Substitutions in a minibinder for a DUF427 protein

The target is a DUF427 domain-containing protein from Streptomyces, with the sequence: MYRATWNGQVIAESADIFSVDGYHSFPPDSVRRQYLVPGSTLSTCQWKGRASDFTLAVDGRENRDAAWCYAEPLPAAEPIRGYIAFWRGVRVQRVRGGVTRRC

The starting minibinder is: SKEFERLARRIIRRAERIVGPDDPRLKRVAELIEKYKALFLLSGLRAESVSEEEVEINARFLLRMVERREAAQ

Predicted structure:
Amino acid sequence: MYRATWNGQVIAESADIFSVDGYHSFPPDSVRRQYLVPGSTLSTCQWKGRASDFTLAVDGRENRDAAWCYAEPLPAAEPIRGYIAFWRGVRVQRVRGGVTRRC
Amino acid sequence: SKEFERLARRIIRRAERIVGPDDPRLKRVAELIEKYKALFLLSGLRAESVSEEEVEINARFLLRMVERREAAQ
Repeated sequence: MYRATWNGQVIAESADIFSVDGYHSFPPDSVRRQYLVPGSTLSTCQWKGRASDFTLAVDGRENRDAAWCYAEPLPAAEPIRGYIAFWRGVRVQRVRGGVTRRC
Repeated sequence: SKEFERLARRIIRRAERIVGPDDPRLKRVAELIEKYKALFLLSGLRAESVSEEEVEINARFLLRMVERREAAQ
């Protein structure tokens, strides 16, 4: 089980993640979307496709463009369609796989 | 590339340790790594520098992908 945390709040939690270059990508349904607003940047990876950025907005603070996903990936990256990765101080930790109280 | 192939072998070996050497899912894992190799292309890092944790994450991700595809049939 992996958990992404920023500004004291859980942003995402899942056992079903993907990882490359040290970045952990979370399934779209495992992310608390109330903390995500559209970011200001588009970029393109020649292998995976166009990446869309998100800003995290948590308890009155913003982490600009701290997350990204491939909403329309190239065919070779289809399995991670919509997976959301984090950087810029978002902490990702391995946690116990047991049931916890909802936070 | 040579770095992709080295990483792919590490991931397949990890999957083999998770499910056992005779598990039929291992052939499917190898096929999916090739089909979706864009997922594993490194940004200038060597395959040797990829952590064992990242290798395990990706092995389990591929095993779950095999399970979902078979459940969808």

All structures and binding outcomes here are computational predictions, not experimental measurements.

Is the L41I mutant expected to keep, gain or lose binding compared with the baseline, the best design so far? It is likely to keep it, and the baseline remains the starting design. L41, in a binder loop, rests against the target's W47, and isoleucine does the same. Both are hydrophobic and equal in size, so this contact seems to tolerate a change in branching.

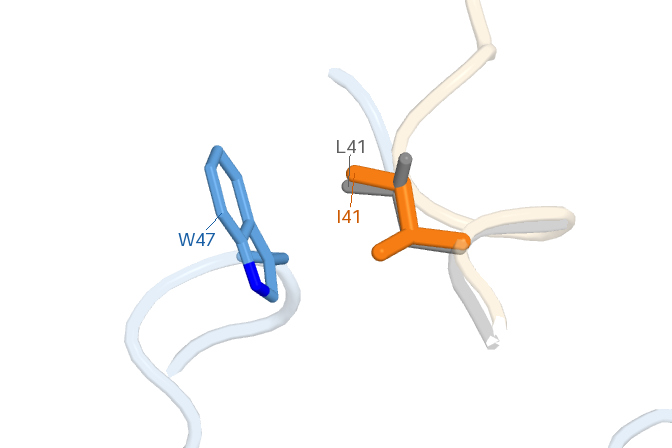
L41I beside the target's W47, with the old side chain in gray, the new one in orange and the target in blue. Here and below, any dashes link polar atoms that lie close in one sampled model; a bond that most other predictions lack is treated as absent in the text.

What verdict would you give E54D together with F61A? Favorable: predicted binding goes up, and this mutant becomes the baseline. Both positions lie in the binder's third helix. E54 touches the target's S19 and V20 and hydrogen-bonds to S19 and the backbone of D21 and G22. The shorter aspartate still touches S19 but hydrogen-bonds to the target's H24 instead.

F61 lies against the target's F18, P79 and Y83, whereas alanine reaches only F18. The binder's M65 now meets F18, while its F40 and N58 lose touch with that ring. Smaller side chains may let the helix settle differently, but this mutant cannot divide the credit between the two substitutions.

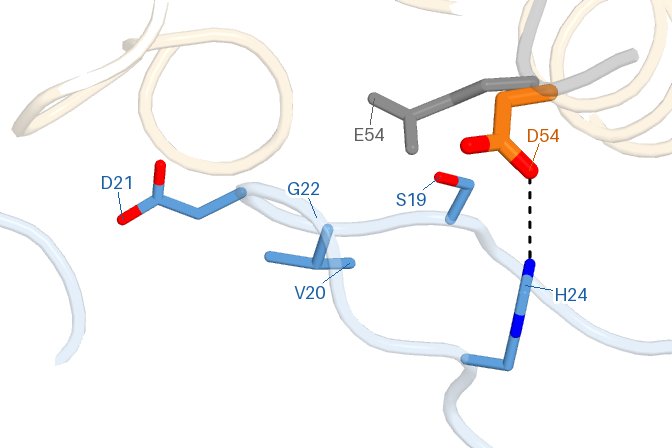
E54D with the target's S19, V20, D21, G22 and H24.

If Y36F and N58S are introduced together, does binding go down? Yes, it is predicted to drop sharply, and the pair is discarded. In the baseline, the binder's loop residue Y36 sits against the target's A76 and P79, and its N58, in the third helix, touches the target's S19 and hydrogen-bonds to its backbone. The mutant cannot be placed reliably on the target, so its contacts are unknown. Losing the tyrosine hydroxyl, losing the reach of asparagine, or both could be responsible.

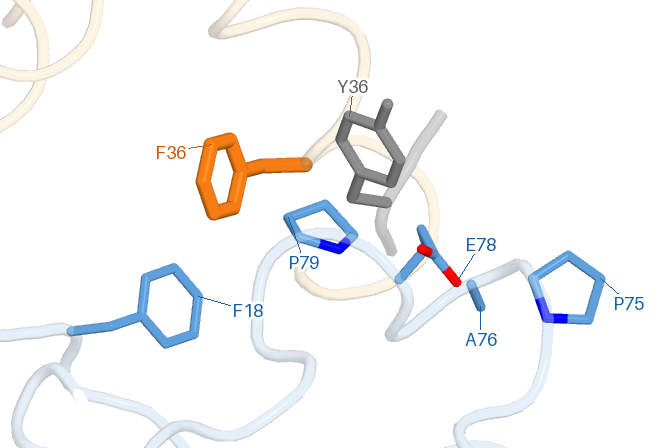
Y36F with the target's F18, P75, A76, E78 and P79.

Does I12V disrupt the binder's association with the target? No, modelled association is essentially unaffected, and the baseline stays. Position 12 is in the binder's first helix and makes no lasting target contact as either residue, which probably explains why removing one carbon matters so little.

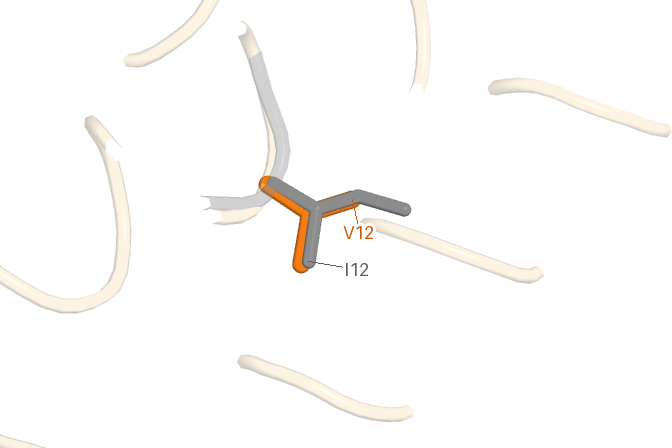
I12V, with no target residue near enough to be drawn.

How does I57T look for binding? Poor: predicted binding deteriorates greatly, so isoleucine stays. From the binder's third helix, I57 nestles against the target's Y2, I17 and F18. Threonine hydrogen-bonds to Y2 and still touches I17, but loses F18. The binder also gains salt bridges from E53 and E56 to the target's R94 and a hydrogen bond from D54 to the target's S19. These polar additions apparently cannot replace hydrophobic coverage of the patch.

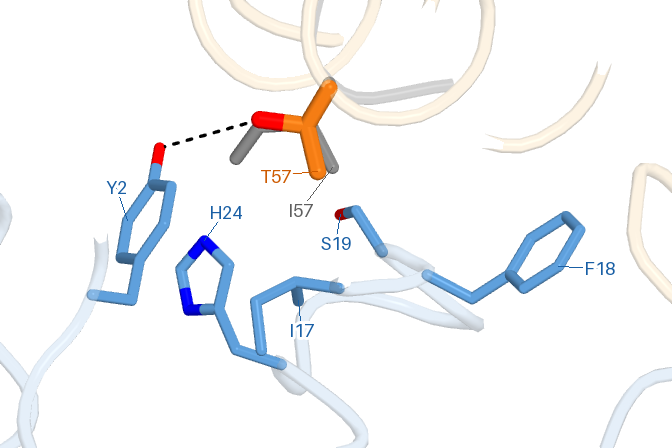
I57T with the target's Y2, I17, F18, S19 and H24.

Would you expect Y36K to keep, gain or lose binding? It is likely to lose a great deal, and it is not adopted. Lysine gives up the tyrosine's contacts with the target's A76 and P79 and only grazes P75. Nearby in the binder loop, A38 loses the target's A76 and A77, and L39 loses A77, although L42 picks up W47. A flexible, charged chain seems a poor stand-in for a flat ring against alanine and proline.

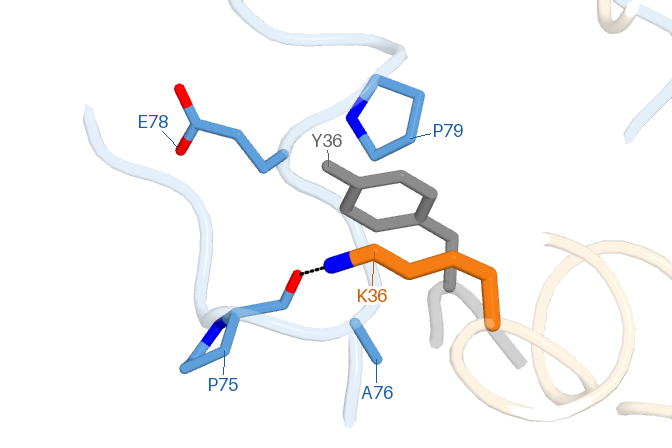
Y36K with the target's P75, A76, E78 and P79.

What is your verdict on D54E? Unfavorable: computed binding goes down, so aspartate is retained. Restoring the binder's glutamate trades the hydrogen bond to the target's H24 for one to S19. The charge is the same, which points to length, with the shorter acid apparently better placed for the histidine. Aspartate is therefore predicted to help when A61 is present, though the value of F61A alone remains unknown.

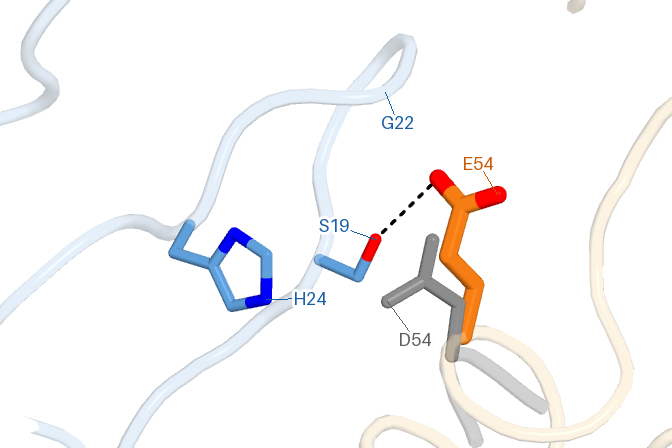
D54E with the target's S19, G22 and H24.

If A38D is introduced, does binding go down? Yes, it drops in the prediction, and alanine stays. A38, in the binder loop, fits against the target's W47, A76 and A77, while aspartate keeps only W47. The binder's L39 shifts from the target's F18 and A77 toward V20 and W47, and its L41 loses W47. A larger, charged group in this nonpolar spot probably pushes the loop out of position.

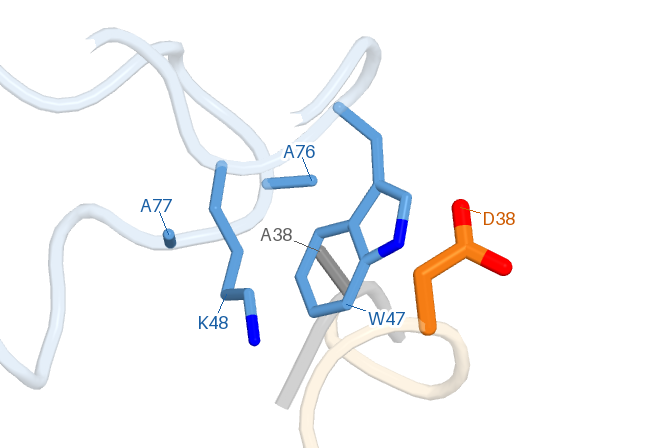
A38D with the target's W47, K48, A76 and A77.

Does Y36F combined with A38I disrupt association? Yes, modelled association is weakened, and neither is carried forward. The binder's F36 preserves the tyrosine's contacts with the target's A76 and P79, while I38 keeps W47 and A76 but loses A77. Along the same loop, L39 loses the target's F18, L41 loses W47, and S43 loses its backbone hydrogen bond to D21. Crowding at position 38 is plausible, since both larger residues tried there come with a shifted loop, but a cost from Y36F cannot be excluded.

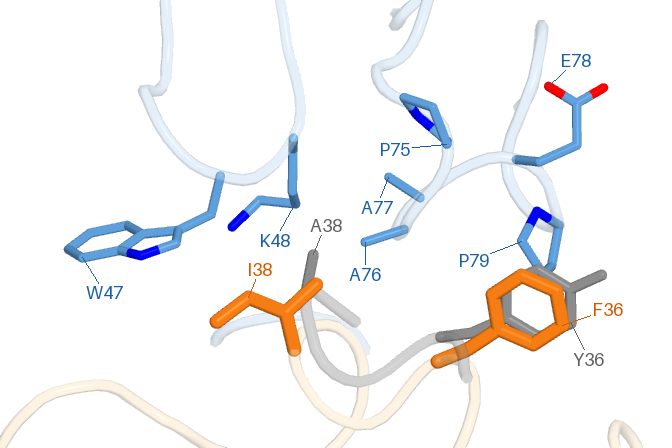
A38I and Y36F with the target's W47, K48, P75, A76, A77, E78 and P79.

How does L7Y look? Promising: predicted binding improves, and this mutant is the new baseline. L7, in the binder's first helix, has no persistent contact with the target, and the larger tyrosine just brushes the target's S19. So light a touch does not readily explain the gain.

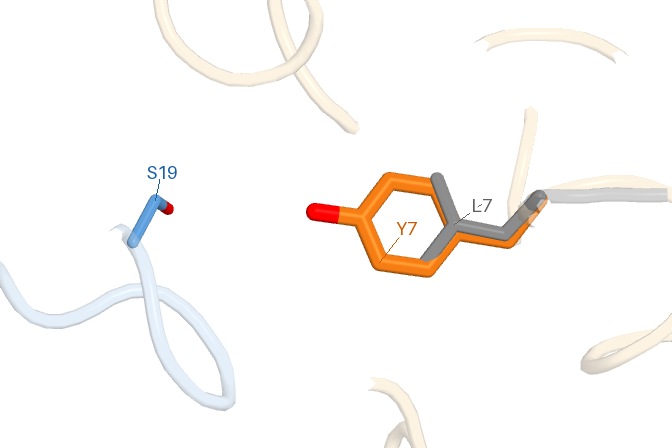
L7Y with the target's S19.

Is R64Y expected to keep, gain or lose binding? It is likely to lose heavily, so arginine remains. R64, in the binder's third helix, lies against the target's D16 and forms a salt bridge with it. Uncharged tyrosine cannot form that bridge and hardly reaches D16. The binder's R68 also loses its bridge to D16, and its L39 loses the target's F18. The charge pairing seems to help anchor this end of the helix.

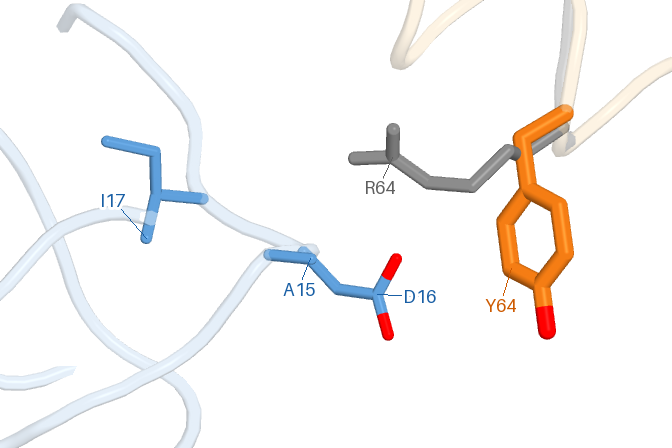
R64Y with the target's A15, D16 and I17.

What verdict would you give Y36I? Unfavorable: predicted binding falls a long way, and the baseline is unchanged. Isoleucine keeps the target's P79 but loses A76, and the binder's A38 loses the target's A77. Hydrophobicity alone appears insufficient here. Of the replacements tried, only phenylalanine is seen to keep both of tyrosine's contacts, suggesting that a broad ring is needed to span them.

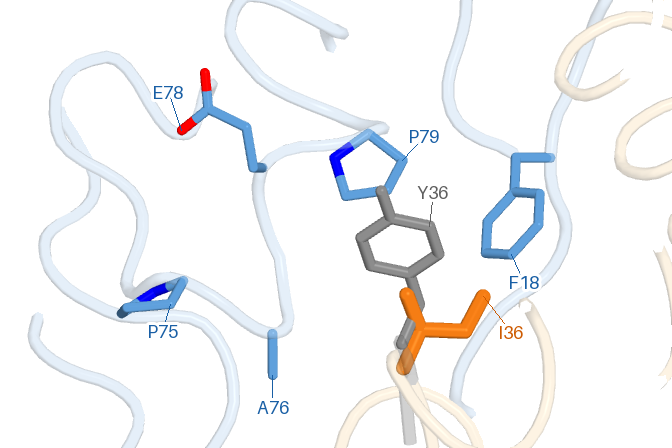
Y36I with the target's F18, P75, A76, E78 and P79.

If I57T is introduced into the baseline that now carries Y7, does binding go down? Yes, the predicted drop is again large, and isoleucine is kept. In this background the binder's I57 touches the target's Y2, I17, F18 and S19. Threonine hydrogen-bonds to Y2 and touches I17, losing the other two. The repeat supports the idea that this site needs a larger nonpolar side chain.

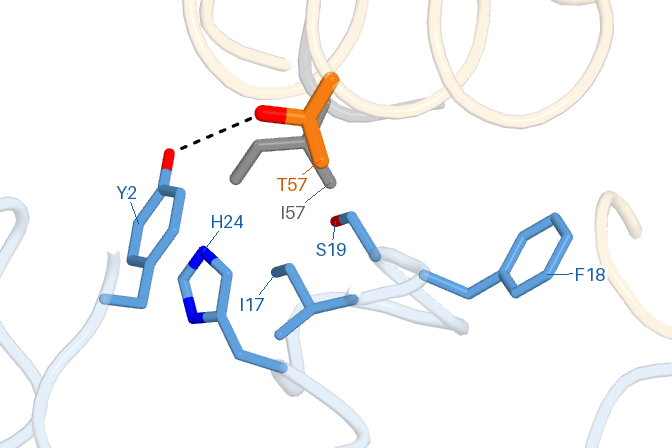
I57T with the target's Y2, I17, F18, S19 and H24.

Does L39A disrupt association? Yes, it is severely disrupted in the model, and the substitution is dropped. From the binder loop, L39 reaches into a hydrophobic cluster made of the target's F18, A77, P79 and I80. Alanine loses all of these contacts. New backbone hydrogen bonds link the binder's A38 and A39 to the target's A76, and its L41 to the target's K48, but they do not seem to make up for the vacated space.

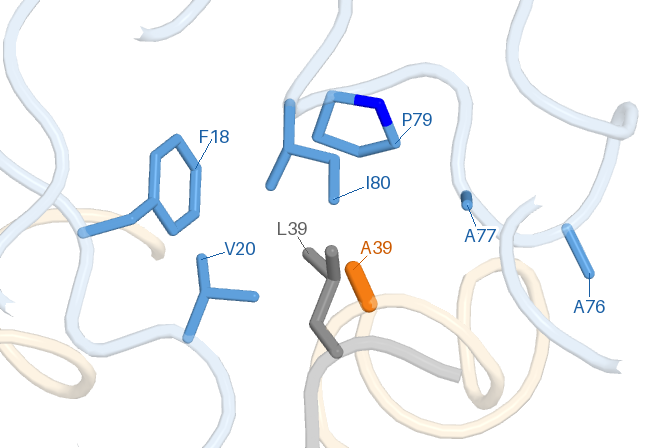
L39A with the target's F18, V20, A76, A77, P79 and I80.

How does R69E look for binding? Promising: computed binding improves, and the mutant becomes the baseline. Position 69, in the binder's third helix, has no stable target contact before or after, so contacts do not account for the result. The charge reversal might act on the binder's own helix or through longer-range electrostatics, but that is conjecture.

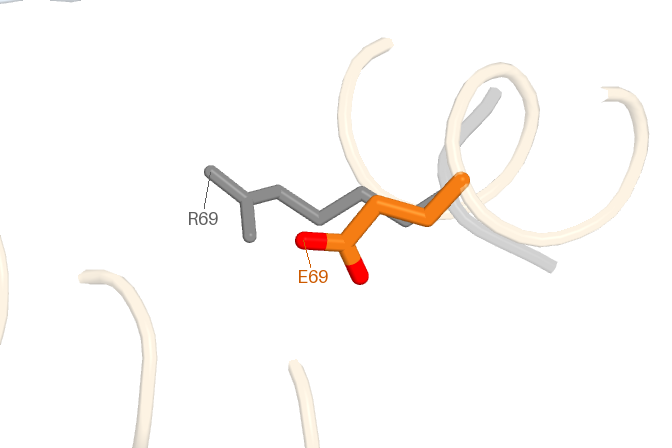
R69E, with no target residue near enough to be drawn.

Would you expect I57E to keep, gain or lose binding? It is likely to lose much of it, and isoleucine stays. Glutamate still touches the target's Y2 and I17 but loses F18 and S19, and the binder's R64 loses a hydrogen bond to the backbone of the target's I17. Like threonine, it brings polar atoms to a largely hydrophobic patch and fails to cover F18, which may explain why both fare so poorly.

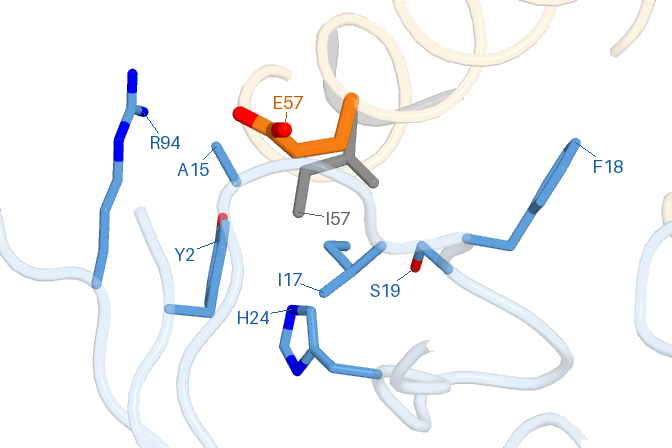
I57E with the target's Y2, A15, I17, F18, S19, H24 and R94.

What is your verdict on K2R? Neutral: predicted binding is about flat, and the baseline stands. This position in the binder's first helix makes no sustained target contact with either residue, and the positive charge is conserved.

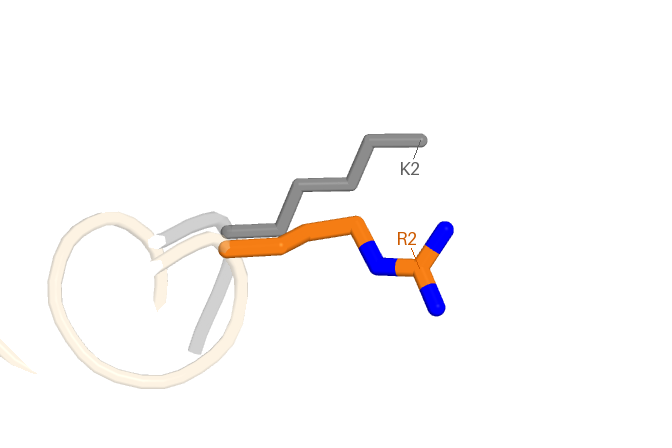
K2R, with no target residue near enough to be drawn.

The best design carries L7Y, E54D, F61A and R69E. It is predicted to bind far better than the starting design, with a confidently modelled interface, and its sequence is: SKEFERYARRIIRRAERIVGPDDPRLKRVAELIEKYKALFLLSGLRAESVSEEDVEINARALLRMVEREEAAQ

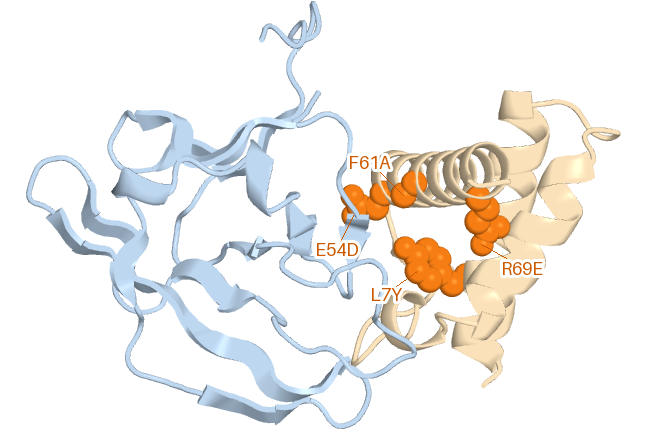
The whole final complex, with the target in pale blue, the binder in pale orange and the side chains that differ from the start as orange spheres.

The predictions favor a binder that covers the hydrophobic surface around the target's F18 from both a loop and a helix. In the binder loop, that means a ring such as tyrosine at 36 against the target's A76 and P79, a small alanine at 38 beside W47, and leucine at 39 reaching F18, A77, P79 and I80. Either leucine or isoleucine serves at 41. In the third helix, it means isoleucine at 57 across the target's Y2, I17 and F18, a short acid at 54 for H24, and arginine at 64 for D16.

The binder's A61 is favored in combination with D54, while Y7 and E69 are predicted to help for reasons the contacts leave unclear. Its S43, E53 and N58 supply hydrogen bonds to the target's D21, Y2 and S19 respectively, and M65 touches F18 and P79, but none of these is tested alone. The predictions argue against polar residues at 57, shrinking 39, adding bulk or charge at 38, and giving up the ring at 36 or the positive charge at 64. Against this target, extra hydrogen bonds repeatedly fail to offset lost hydrophobic contact in the model.